Q: The target is bacterial thioredoxin: MASEAVVEFTEENFEAEVMQADGPVLVDFWAPWCGPCRAIAPMIDQLASENSDKKVGKLNIDEAPGIAQKYGITGIPTLLVFKNGDVEHSFRGGNTTKAALQEALDASL

The starting binder is: PELSEEEQRRRLEELMRELREVPNLTPEEREFYEDLKDYLKRHPGPPKLKGYAEWAIRRILEEKRAQ

The predicted pose of the binder on its target:
């Protein structure tokens, strides 16, 4: 159930799912080797479940390095909120809070 | 030709040593370095992260050396 709320973004679906979305999209850039990335995963799951009317998902930068490079992701975790194909908000580091992400999603409506 | 997995690990470790020597790393860049260091220390086998991690380190080094 929680996995259905979190979208898996890939190089193949990024354009359709993120760039062409009709509302805000939160993208969590992560990697399996990143401890802080895994530490915030439960928070991302909760956020997705609580905002099922919005798109919240994860992009594994080892699986989609081209997307990570396009957005200059030189540190992880990095969370970007997209609106109409543009980055509206950016959050870096494992200190990112659920409240800050929720506020960004609400502000991007 | 593609380097062996052991040579790829050695190259990444050399890039990480170069990154460590940069005096003006941001806290985020230092955390990135420490996460990779801990990962490689706990996973002695071939790394599966040579594409993004190597690219990211090279980009950071280029920016720091250009300043």
């Amino acid at each position: 159930m929680a996995s259905e709320a979190v979208v898996e973004f890939t190089e193949e679906n990024f354009e359709a799912e993120v760039m062409q979305a009709d509302g805000p999209v939160l993208v969590d850039f992560w990697a399996p080797w990143c401890g802080p990335c895994r530490a915030i995963a439960p928070m991302i799951d909760q956020l997705a479940s609580e905002n099922s009317d919005k798109k919240v998902g994860k992009l594994n930068i080892d699986e989609a390095p081209g997307i990570a490079q396009k957005y200059g992701i030189t540190g992880i975790p990095t969370l970007l909120v997209f609106k109409n194909g543009d980055v509206e908000h950016s959050f870096r580091g494992g200190n990112t809070t659920k409240a800050a992400l929720q506020e960004a999603l609400d502000a991007s409506l | 030709p593609e380097l062996s997995e052991e040579e790829q690990r050695r190259r990444l470790e050399e890039l990480m040593r170069e990154l460590r020597e940069v005096p003006n790393l941001t806290p985020e860049e230092r955390e990135f370095y420490e996460d990779l260091k801990d990962y490689l220390k706990r996973h002695p086998g071939p790394p599966k992260l040579k594409g993004y991690a190597e690219w990211a380190i090279r980009r950071i080094l280029e920016e720091k050396r250009a300043q």

A: Nothing here is measured; all structures and effects on binding are computed predictions.

Q: The binder's Leu49 rests against target Trp33, and its Ile60 against target Thr74. Would asparagine in place of both be a gain or a loss?

A: A predicted loss, so the starting binder remains the reference. No reliable bound arrangement emerges. Polar amides probably replace these greasy contacts poorly, though either substitution could be responsible.

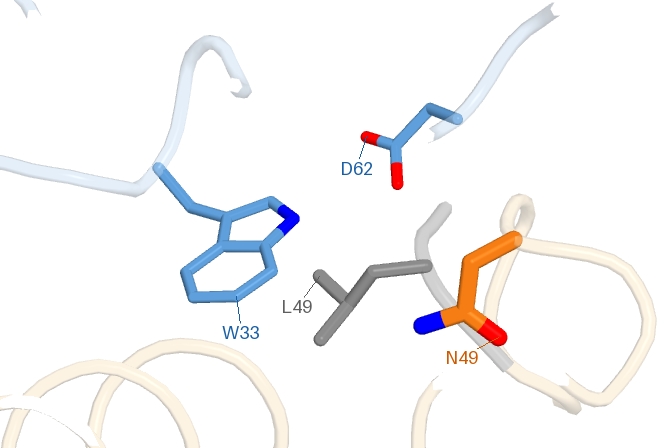
Asparagine in place of binder Leu49 near target Trp33 and Asp62, with the old side chain gray, the new one orange and target residues blue. In every panel, a dashed line is a polar contact in that particular model; only those that persist from model to model count as bonds in the text.

Q: I need a binder at least as good as the reference. Its Phe32 and Asp35 both touch target Trp33. Does tyrosine in place of Phe32, with asparagine in place of Asp35, clear that bar?

A: No, it is predicted to fall short, and its placement is uncertain. Tyrosine's hydroxyl may be costly to bury, but the two effects are not separated.

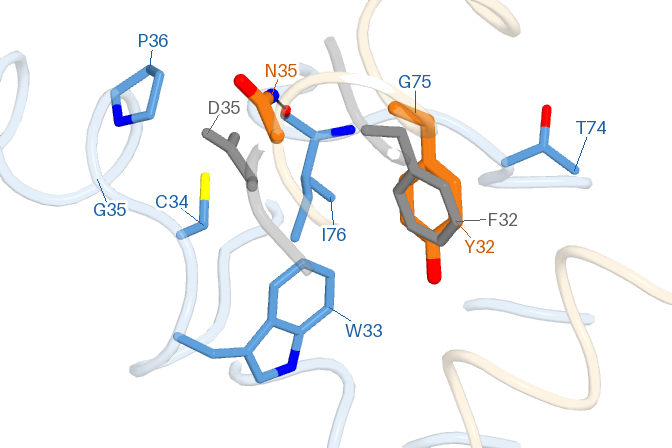
Tyrosine and asparagine in place of binder Phe32 and Asp35, near target Trp33, Pro36 and Ile76.

Q: Binder Tyr52 contacts target Ile61, Ala68 and Ile73, hydrogen bonding to the Ile73 backbone. Is binding gained or reduced with tryptophan there, plus glycine in place of Leu49, which touches target Trp33?

A: Neither; predicted binding is about unchanged, and the reference stays. Trp52 keeps the hydrogen bond and meets target Trp33, Ile61 and Ile73 through Ile76, while Gly49 only grazes the surface. Binder Glu28 reaches target Gly93, and binder Pro47 target Trp33. These additions may offset the missing leucine.

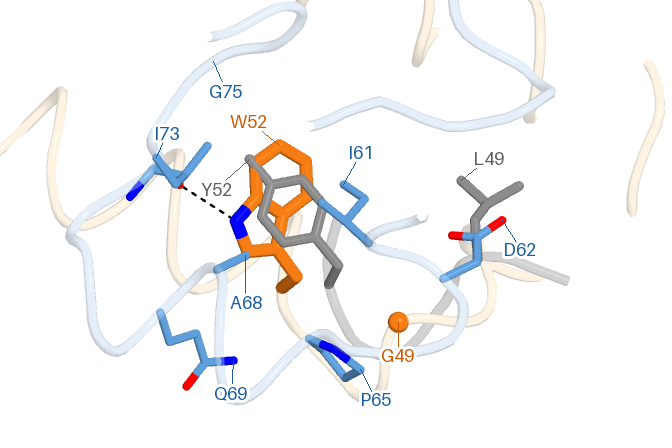
Tryptophan and glycine in place of binder Tyr52 and Leu49, near target Ile61, Pro65 and Ile73.

Q: Binder Leu36 and Leu49 both lie against target Trp33. Is it true that alanine in place of Leu36 and methionine in place of Leu49 would leave binding unaffected?

A: No, binding is expected to drop, with no dependable fit. Alanine may be too short to cover the target's indole ring, although methionine could contribute.

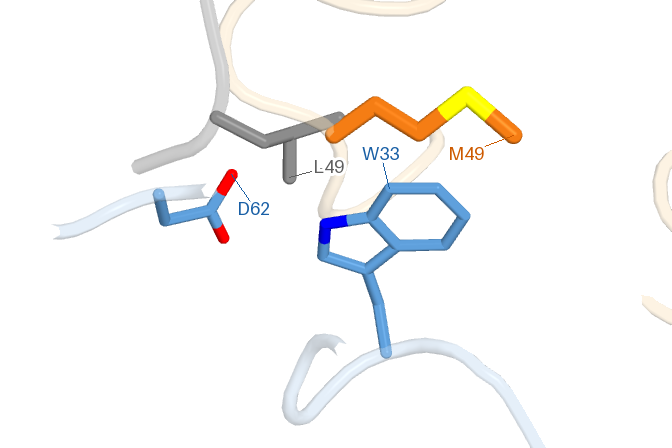
Methionine in place of binder Leu49, near target Trp33 and Asp62.

Q: Binder Tyr39 touches target Trp33, and binder Trp55 spans target Gln69, Gly72, Ile73 and Thr74. Evaluate valine in place of each: better, worse or equivalent?

A: Worse in the prediction, with no settled position on the target. Small, branched valines probably cannot replace broad aromatic surfaces.

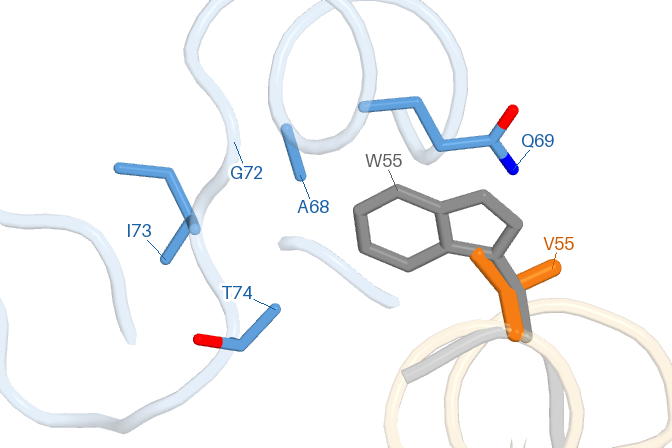
Valine in place of binder Trp55, overlaid on the reference pose near target Gln69, Gly72 and Thr74.

Q: Binder His43, in a loop, and Pro47, in the third helix, make no lasting target contact. Would asparagine in place of His43 and alanine in place of Pro47 be a gain or a loss?

A: Neither one, as modelled, so the reference stays. The new residues also make no consistent contact, which may explain it.

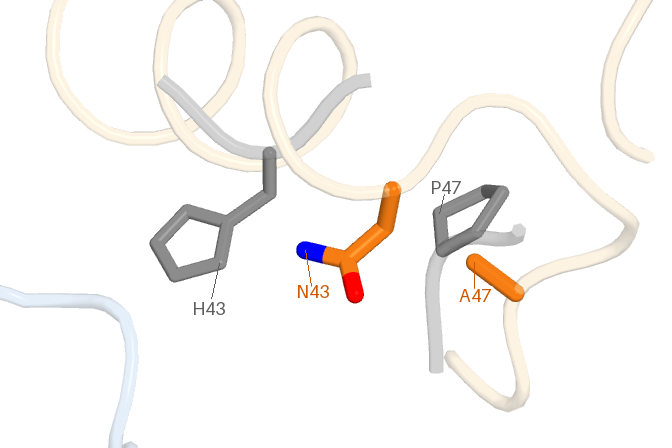
Asparagine and alanine in place of binder His43 and Pro47, with no target residue close enough to draw.

Q: Take arginine in place of Leu36, beside target Trp33, and leucine in place of Trp55, over target Gln69 and Gly72 through Thr74. Does this design at least match the reference?

A: No, its predicted binding falls short, and no clear complex forms. A charge in a hydrophobic contact, the loss of a wide ring, or both could be the cause.

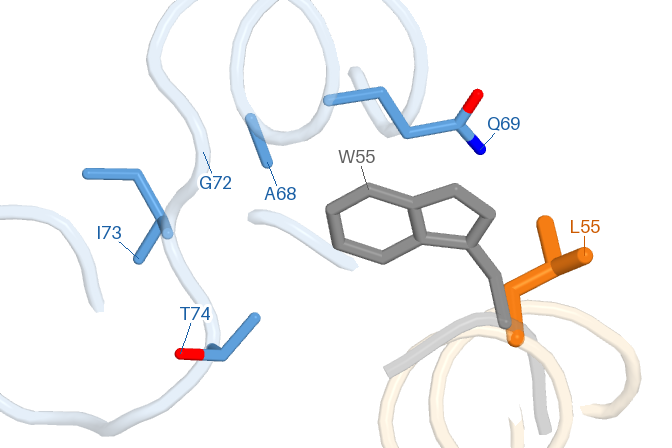
Leucine in place of binder Trp55, overlaid on the reference pose near target Gln69, Ile73 and Thr74.

Q: Is binding gained or reduced when that same leucine in place of Trp55 accompanies tyrosine in place of Phe32, which touches target Trp33?

A: Reduced, by prediction, and the new contacts are uncertain. Both substitutions appear in earlier weaker designs, suggesting the original rings fit better, but neither is isolated.

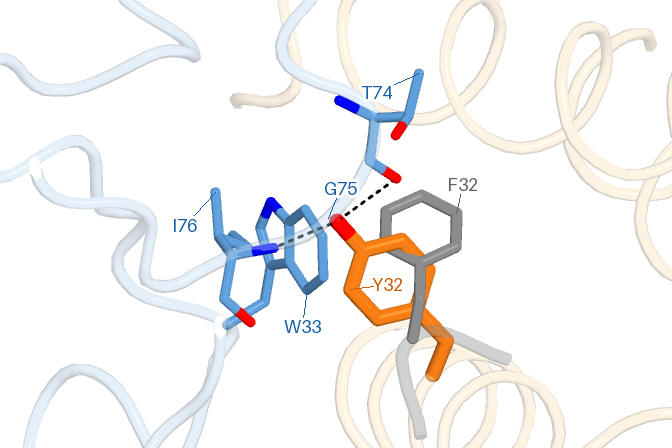
Tyrosine in place of binder Phe32, near target Trp33, Gly75 and Ile76.

Q: Binder Glu31 touches target Pro36, and binder Leu49 target Trp33. Would lysine in place of Glu31 and glutamate in place of Leu49 leave binding unaffected?

A: Yes, essentially unaffected in the model, and neither is kept. Lys31 still touches Pro36, while Glu49 lies against target Asp62 despite their like charges. Leucine therefore seems dispensable at 49.

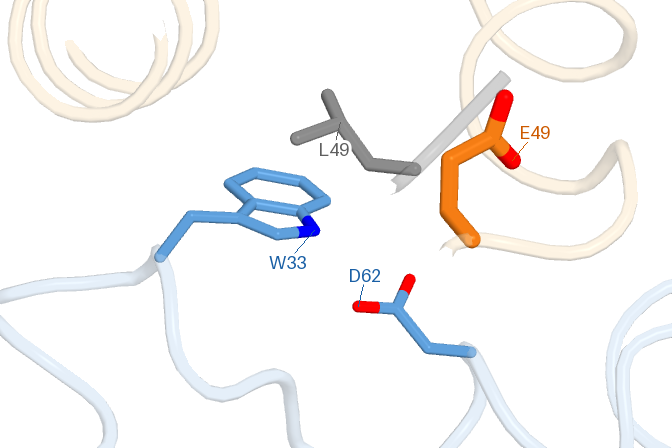
Glutamate in place of binder Leu49, near target Trp33 and Asp62.

Q: Binder Trp55 and Arg59 both contact target Thr74. Evaluate threonine in place of Trp55 with serine in place of Arg59: better, worse or equivalent?

A: A worse predicted binder, lacking a convincing placement. The shorter side chains probably leave the target loop around Thr74 uncovered.

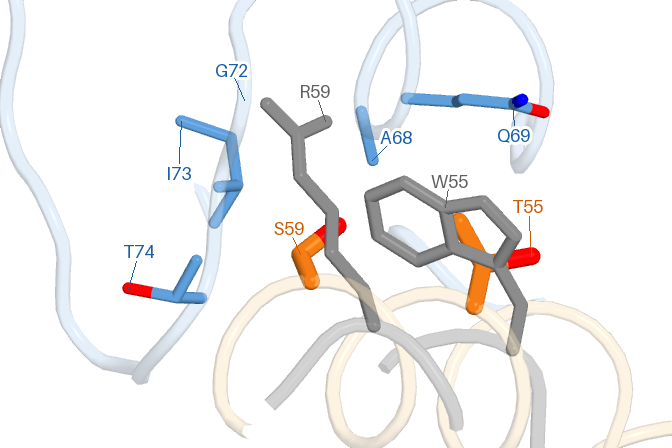
Threonine and serine in place of binder Trp55 and Arg59, near target Gln69, Gly72 and Thr74.

Q: Neither His43 nor Lys50 of the binder steadily contacts the target. Would asparagine in place of His43 and phenylalanine in place of Lys50 be a gain or a loss?

A: A predicted gain, and this becomes the reference. Neither new residue engages the target, but binder Phe32 adds target Gly75, and binder Tyr33 hydrogen bonds to the target's Thr74 backbone. Binder Leu49 leaves target Trp33, and binder Tyr52 loses its packing against target Ile73 while keeping the hydrogen bond. Asn43 appears in an earlier neutral design, so Phe50 may be acting indirectly from the third helix, though that is unproven.

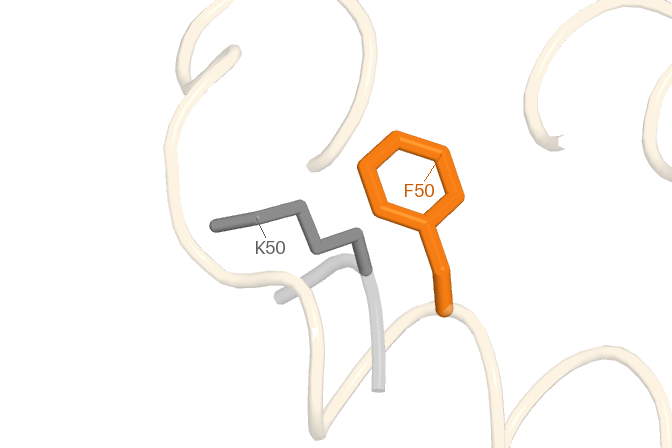
Phenylalanine in place of binder Lys50, with no target residue close enough to draw.

Q: Binder Phe32 now nestles against target Trp33, Thr74, Gly75 and Ile76, and binder Arg59 touches that Thr74. Does threonine in place of Phe32, with serine in place of Arg59, clear the new bar?

A: No, it is computed to fall short. Thr32 retains target Trp33 and hydrogen bonds to the target's Ile76 backbone. Ser59 only brushes target Thr74, which binder Ile60 now contacts. The new bond apparently cannot repay the lost packing.

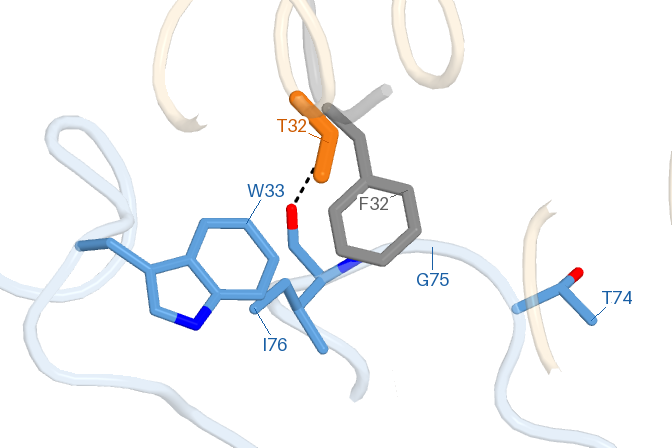
Threonine in place of binder Phe32, near target Trp33, Thr74 and Ile76.

Q: Binder Tyr33 and Tyr52 bond to the target backbone at Thr74 and Ile73 respectively, and Tyr52 also covers target Ile61, Pro65 and Ala68. Is binding gained or reduced with serine in place of both?

A: Greatly reduced in the prediction, with no trustworthy arrangement. Serine has a hydroxyl too, but probably cannot reach those backbone partners, and it offers no ring.

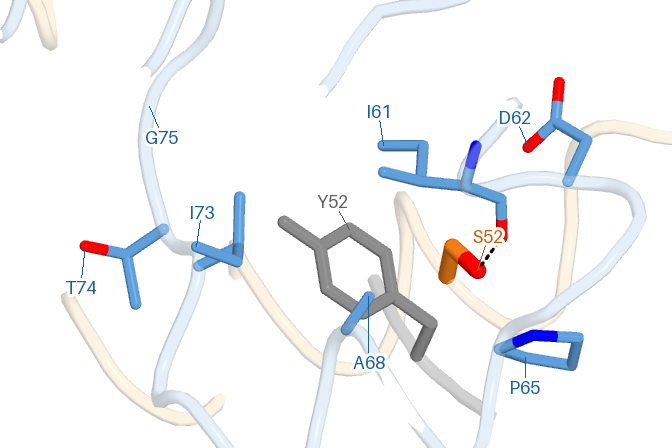
Serine in place of binder Tyr52, near target Ile61, Pro65, Ala68 and Ile73.

Q: Binder Ala56 skims target Thr74, and binder Arg59 leans on it. Is it true that asparagine in place of Ala56 and glycine in place of Arg59 would change nothing?

A: No, predicted binding drops sharply, leaving the contacts unresolved. Asparagine may crowd the target loop, while glycine removes a contacting side chain and may loosen the binder's helix.

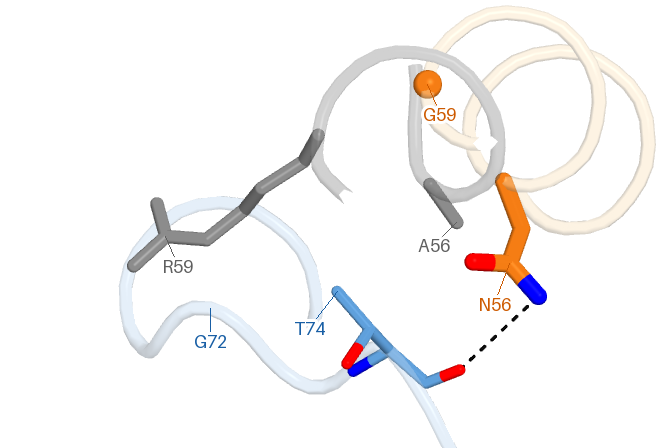
Asparagine and glycine in place of binder Ala56 and Arg59, near target Gly72 and Thr74.

Q: In the binder's second helix, Asp35 touches target Trp33 and Lys37 has no regular target partner. Evaluate asparagine in place of Asp35 with tyrosine in place of Lys37: better, worse or equivalent?

A: Better, as predicted, and both enter the reference. Asn35 stays against Trp33, Tyr37 makes no steady contact, and binder Tyr52 adds target Gln69. A neutral amide may suit the indole better than a charge. If so, Tyr32 would explain the earlier loss involving Asn35, but Tyr37 could also matter here.

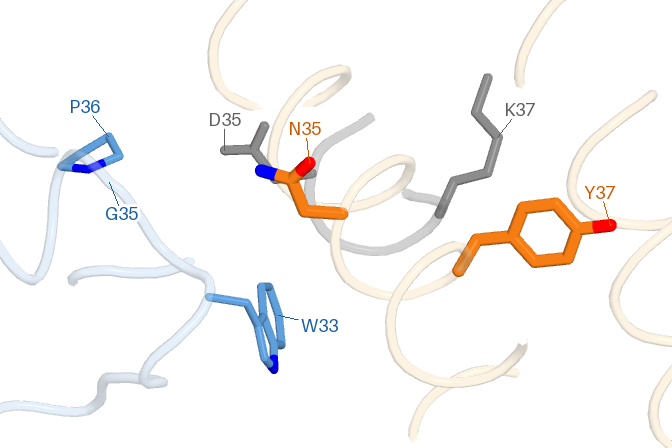
Asparagine and tyrosine in place of binder Asp35 and Lys37, near target Trp33, Gly35 and Pro36.

Q: Binder Arg9, in the first helix, and Leu61, in the third, hold no stable target contact. Would glutamate in place of Arg9 and methionine in place of Leu61 be a gain or a loss?

A: A computed gain, making this the reference. Neither new residue settles on the target, although binder Leu49 now meets target Asp62. The contacts do not really explain the improvement.

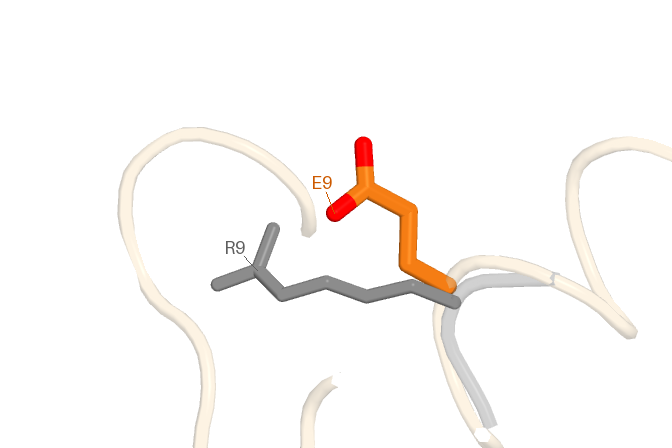
Glutamate in place of binder Arg9, with no target residue close enough to draw.

Q: Binder Tyr52 covers target Ile61, Pro65, Ala68 and Gln69 and bonds to the Ile73 backbone; binder Glu63 grazes target Thr74 and Arg92. Does valine in place of Tyr52, with glycine in place of Glu63, at least match the reference?

A: No, it is predicted to fall far short, without a credible fit. Valine lacks both ring and hydroxyl, the likelier cause, though glycine may also weaken the helix.

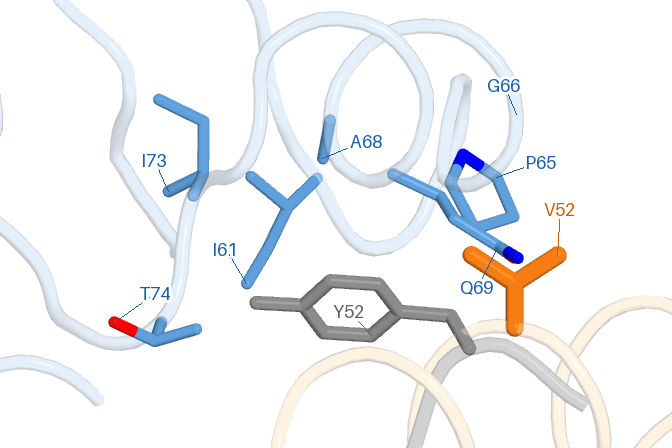
Valine in place of binder Tyr52, overlaid on the reference pose near target Ile61, Pro65 and Ile73.

Q: Binder Phe32 sits among target Trp33, Ile61 and Thr74 through Ile76, while binder Gly51 just reaches target Gln69. Is binding gained or reduced with tyrosine in place of Phe32 and proline in place of Gly51?

A: Much reduced, as modelled. Tyr32 keeps target Trp33, Gly75 and Ile76 but loses Ile61 and Thr74. Pro51 still grazes Gln69, and binder Leu49 loses target Asp62 and Pro65. Proline may distort the helix, and the added hydroxyl may fit poorly.

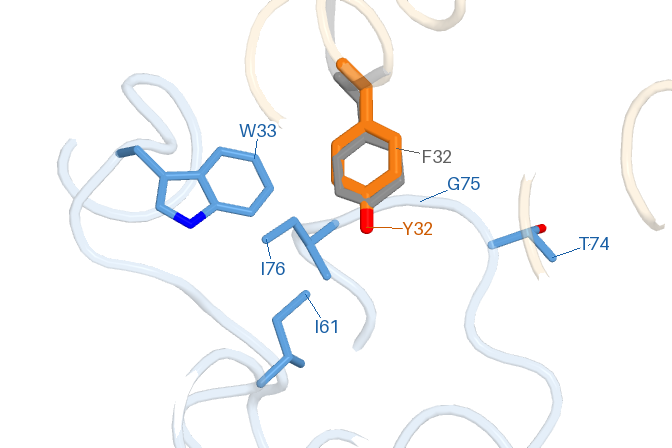
Tyrosine in place of binder Phe32, near target Trp33, Ile61 and Ile76.

Q: Consider leucine in place of Gly51, near target Gln69, and asparagine in place of Tyr52, which covers the patch around target Pro65 and bonds to target Ile73. Would binding be unaffected?

A: No, it is expected to drop steeply, with no definite placement. Asparagine probably cannot reproduce tyrosine's reach and packing, and leucine may add crowding.

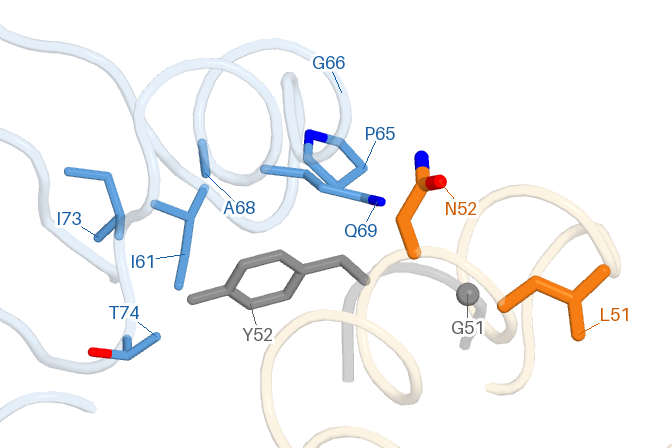
Asparagine and leucine in place of binder Tyr52 and Gly51, overlaid on the reference pose near target Pro65, Gln69 and Ile73.

Q: Which design is best overall?

A: The one carrying Glu9, Asn35, Tyr37, Asn43, Phe50 and Met61. It is predicted to bind far better than the start, with a confidently modelled interface.

Its sequence is: PELSEEEQERRLEELMRELREVPNLTPEEREFYENLYDYLKRNPGPPKLFGYAEWAIRRIMEEKRAQ

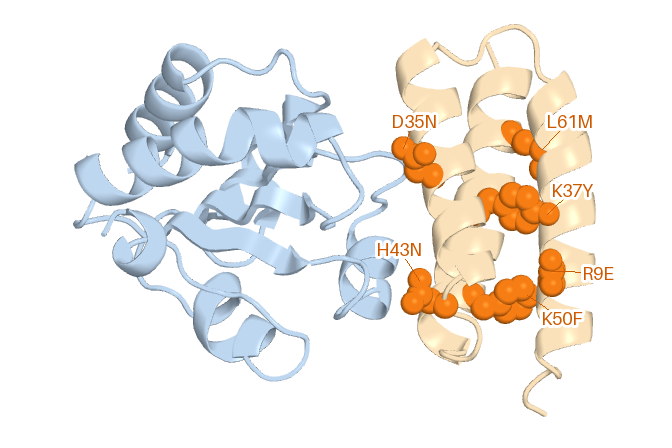
The whole final complex, with the target pale blue, the binder pale orange and side chains that differ from the start as orange spheres.

Q: What does this target want from a binder?

A: The predictions favor surrounding target Trp33 with binder Phe32, Leu36, Tyr39 and a possibly helpful neutral Asn35. They favor a large aromatic at binder position 52 that can hydrogen bond to the target's Ile73 backbone: tyrosine, or perhaps tryptophan. Binder Trp55 and the long Arg59 cover target Thr74, whose backbone bonds to binder Tyr33. Binder Lys48 forms a salt bridge with target Glu11, though its worth is untested, and position 49 appears tolerant.

Because the substitutions come in pairs, individual blame is tentative. Still, the predictions disfavor shrinking the interface aromatics or Arg59, tyrosine at 32, alanine or arginine at 36, and proline at 51 or glycine at 59 or 63 in the third helix.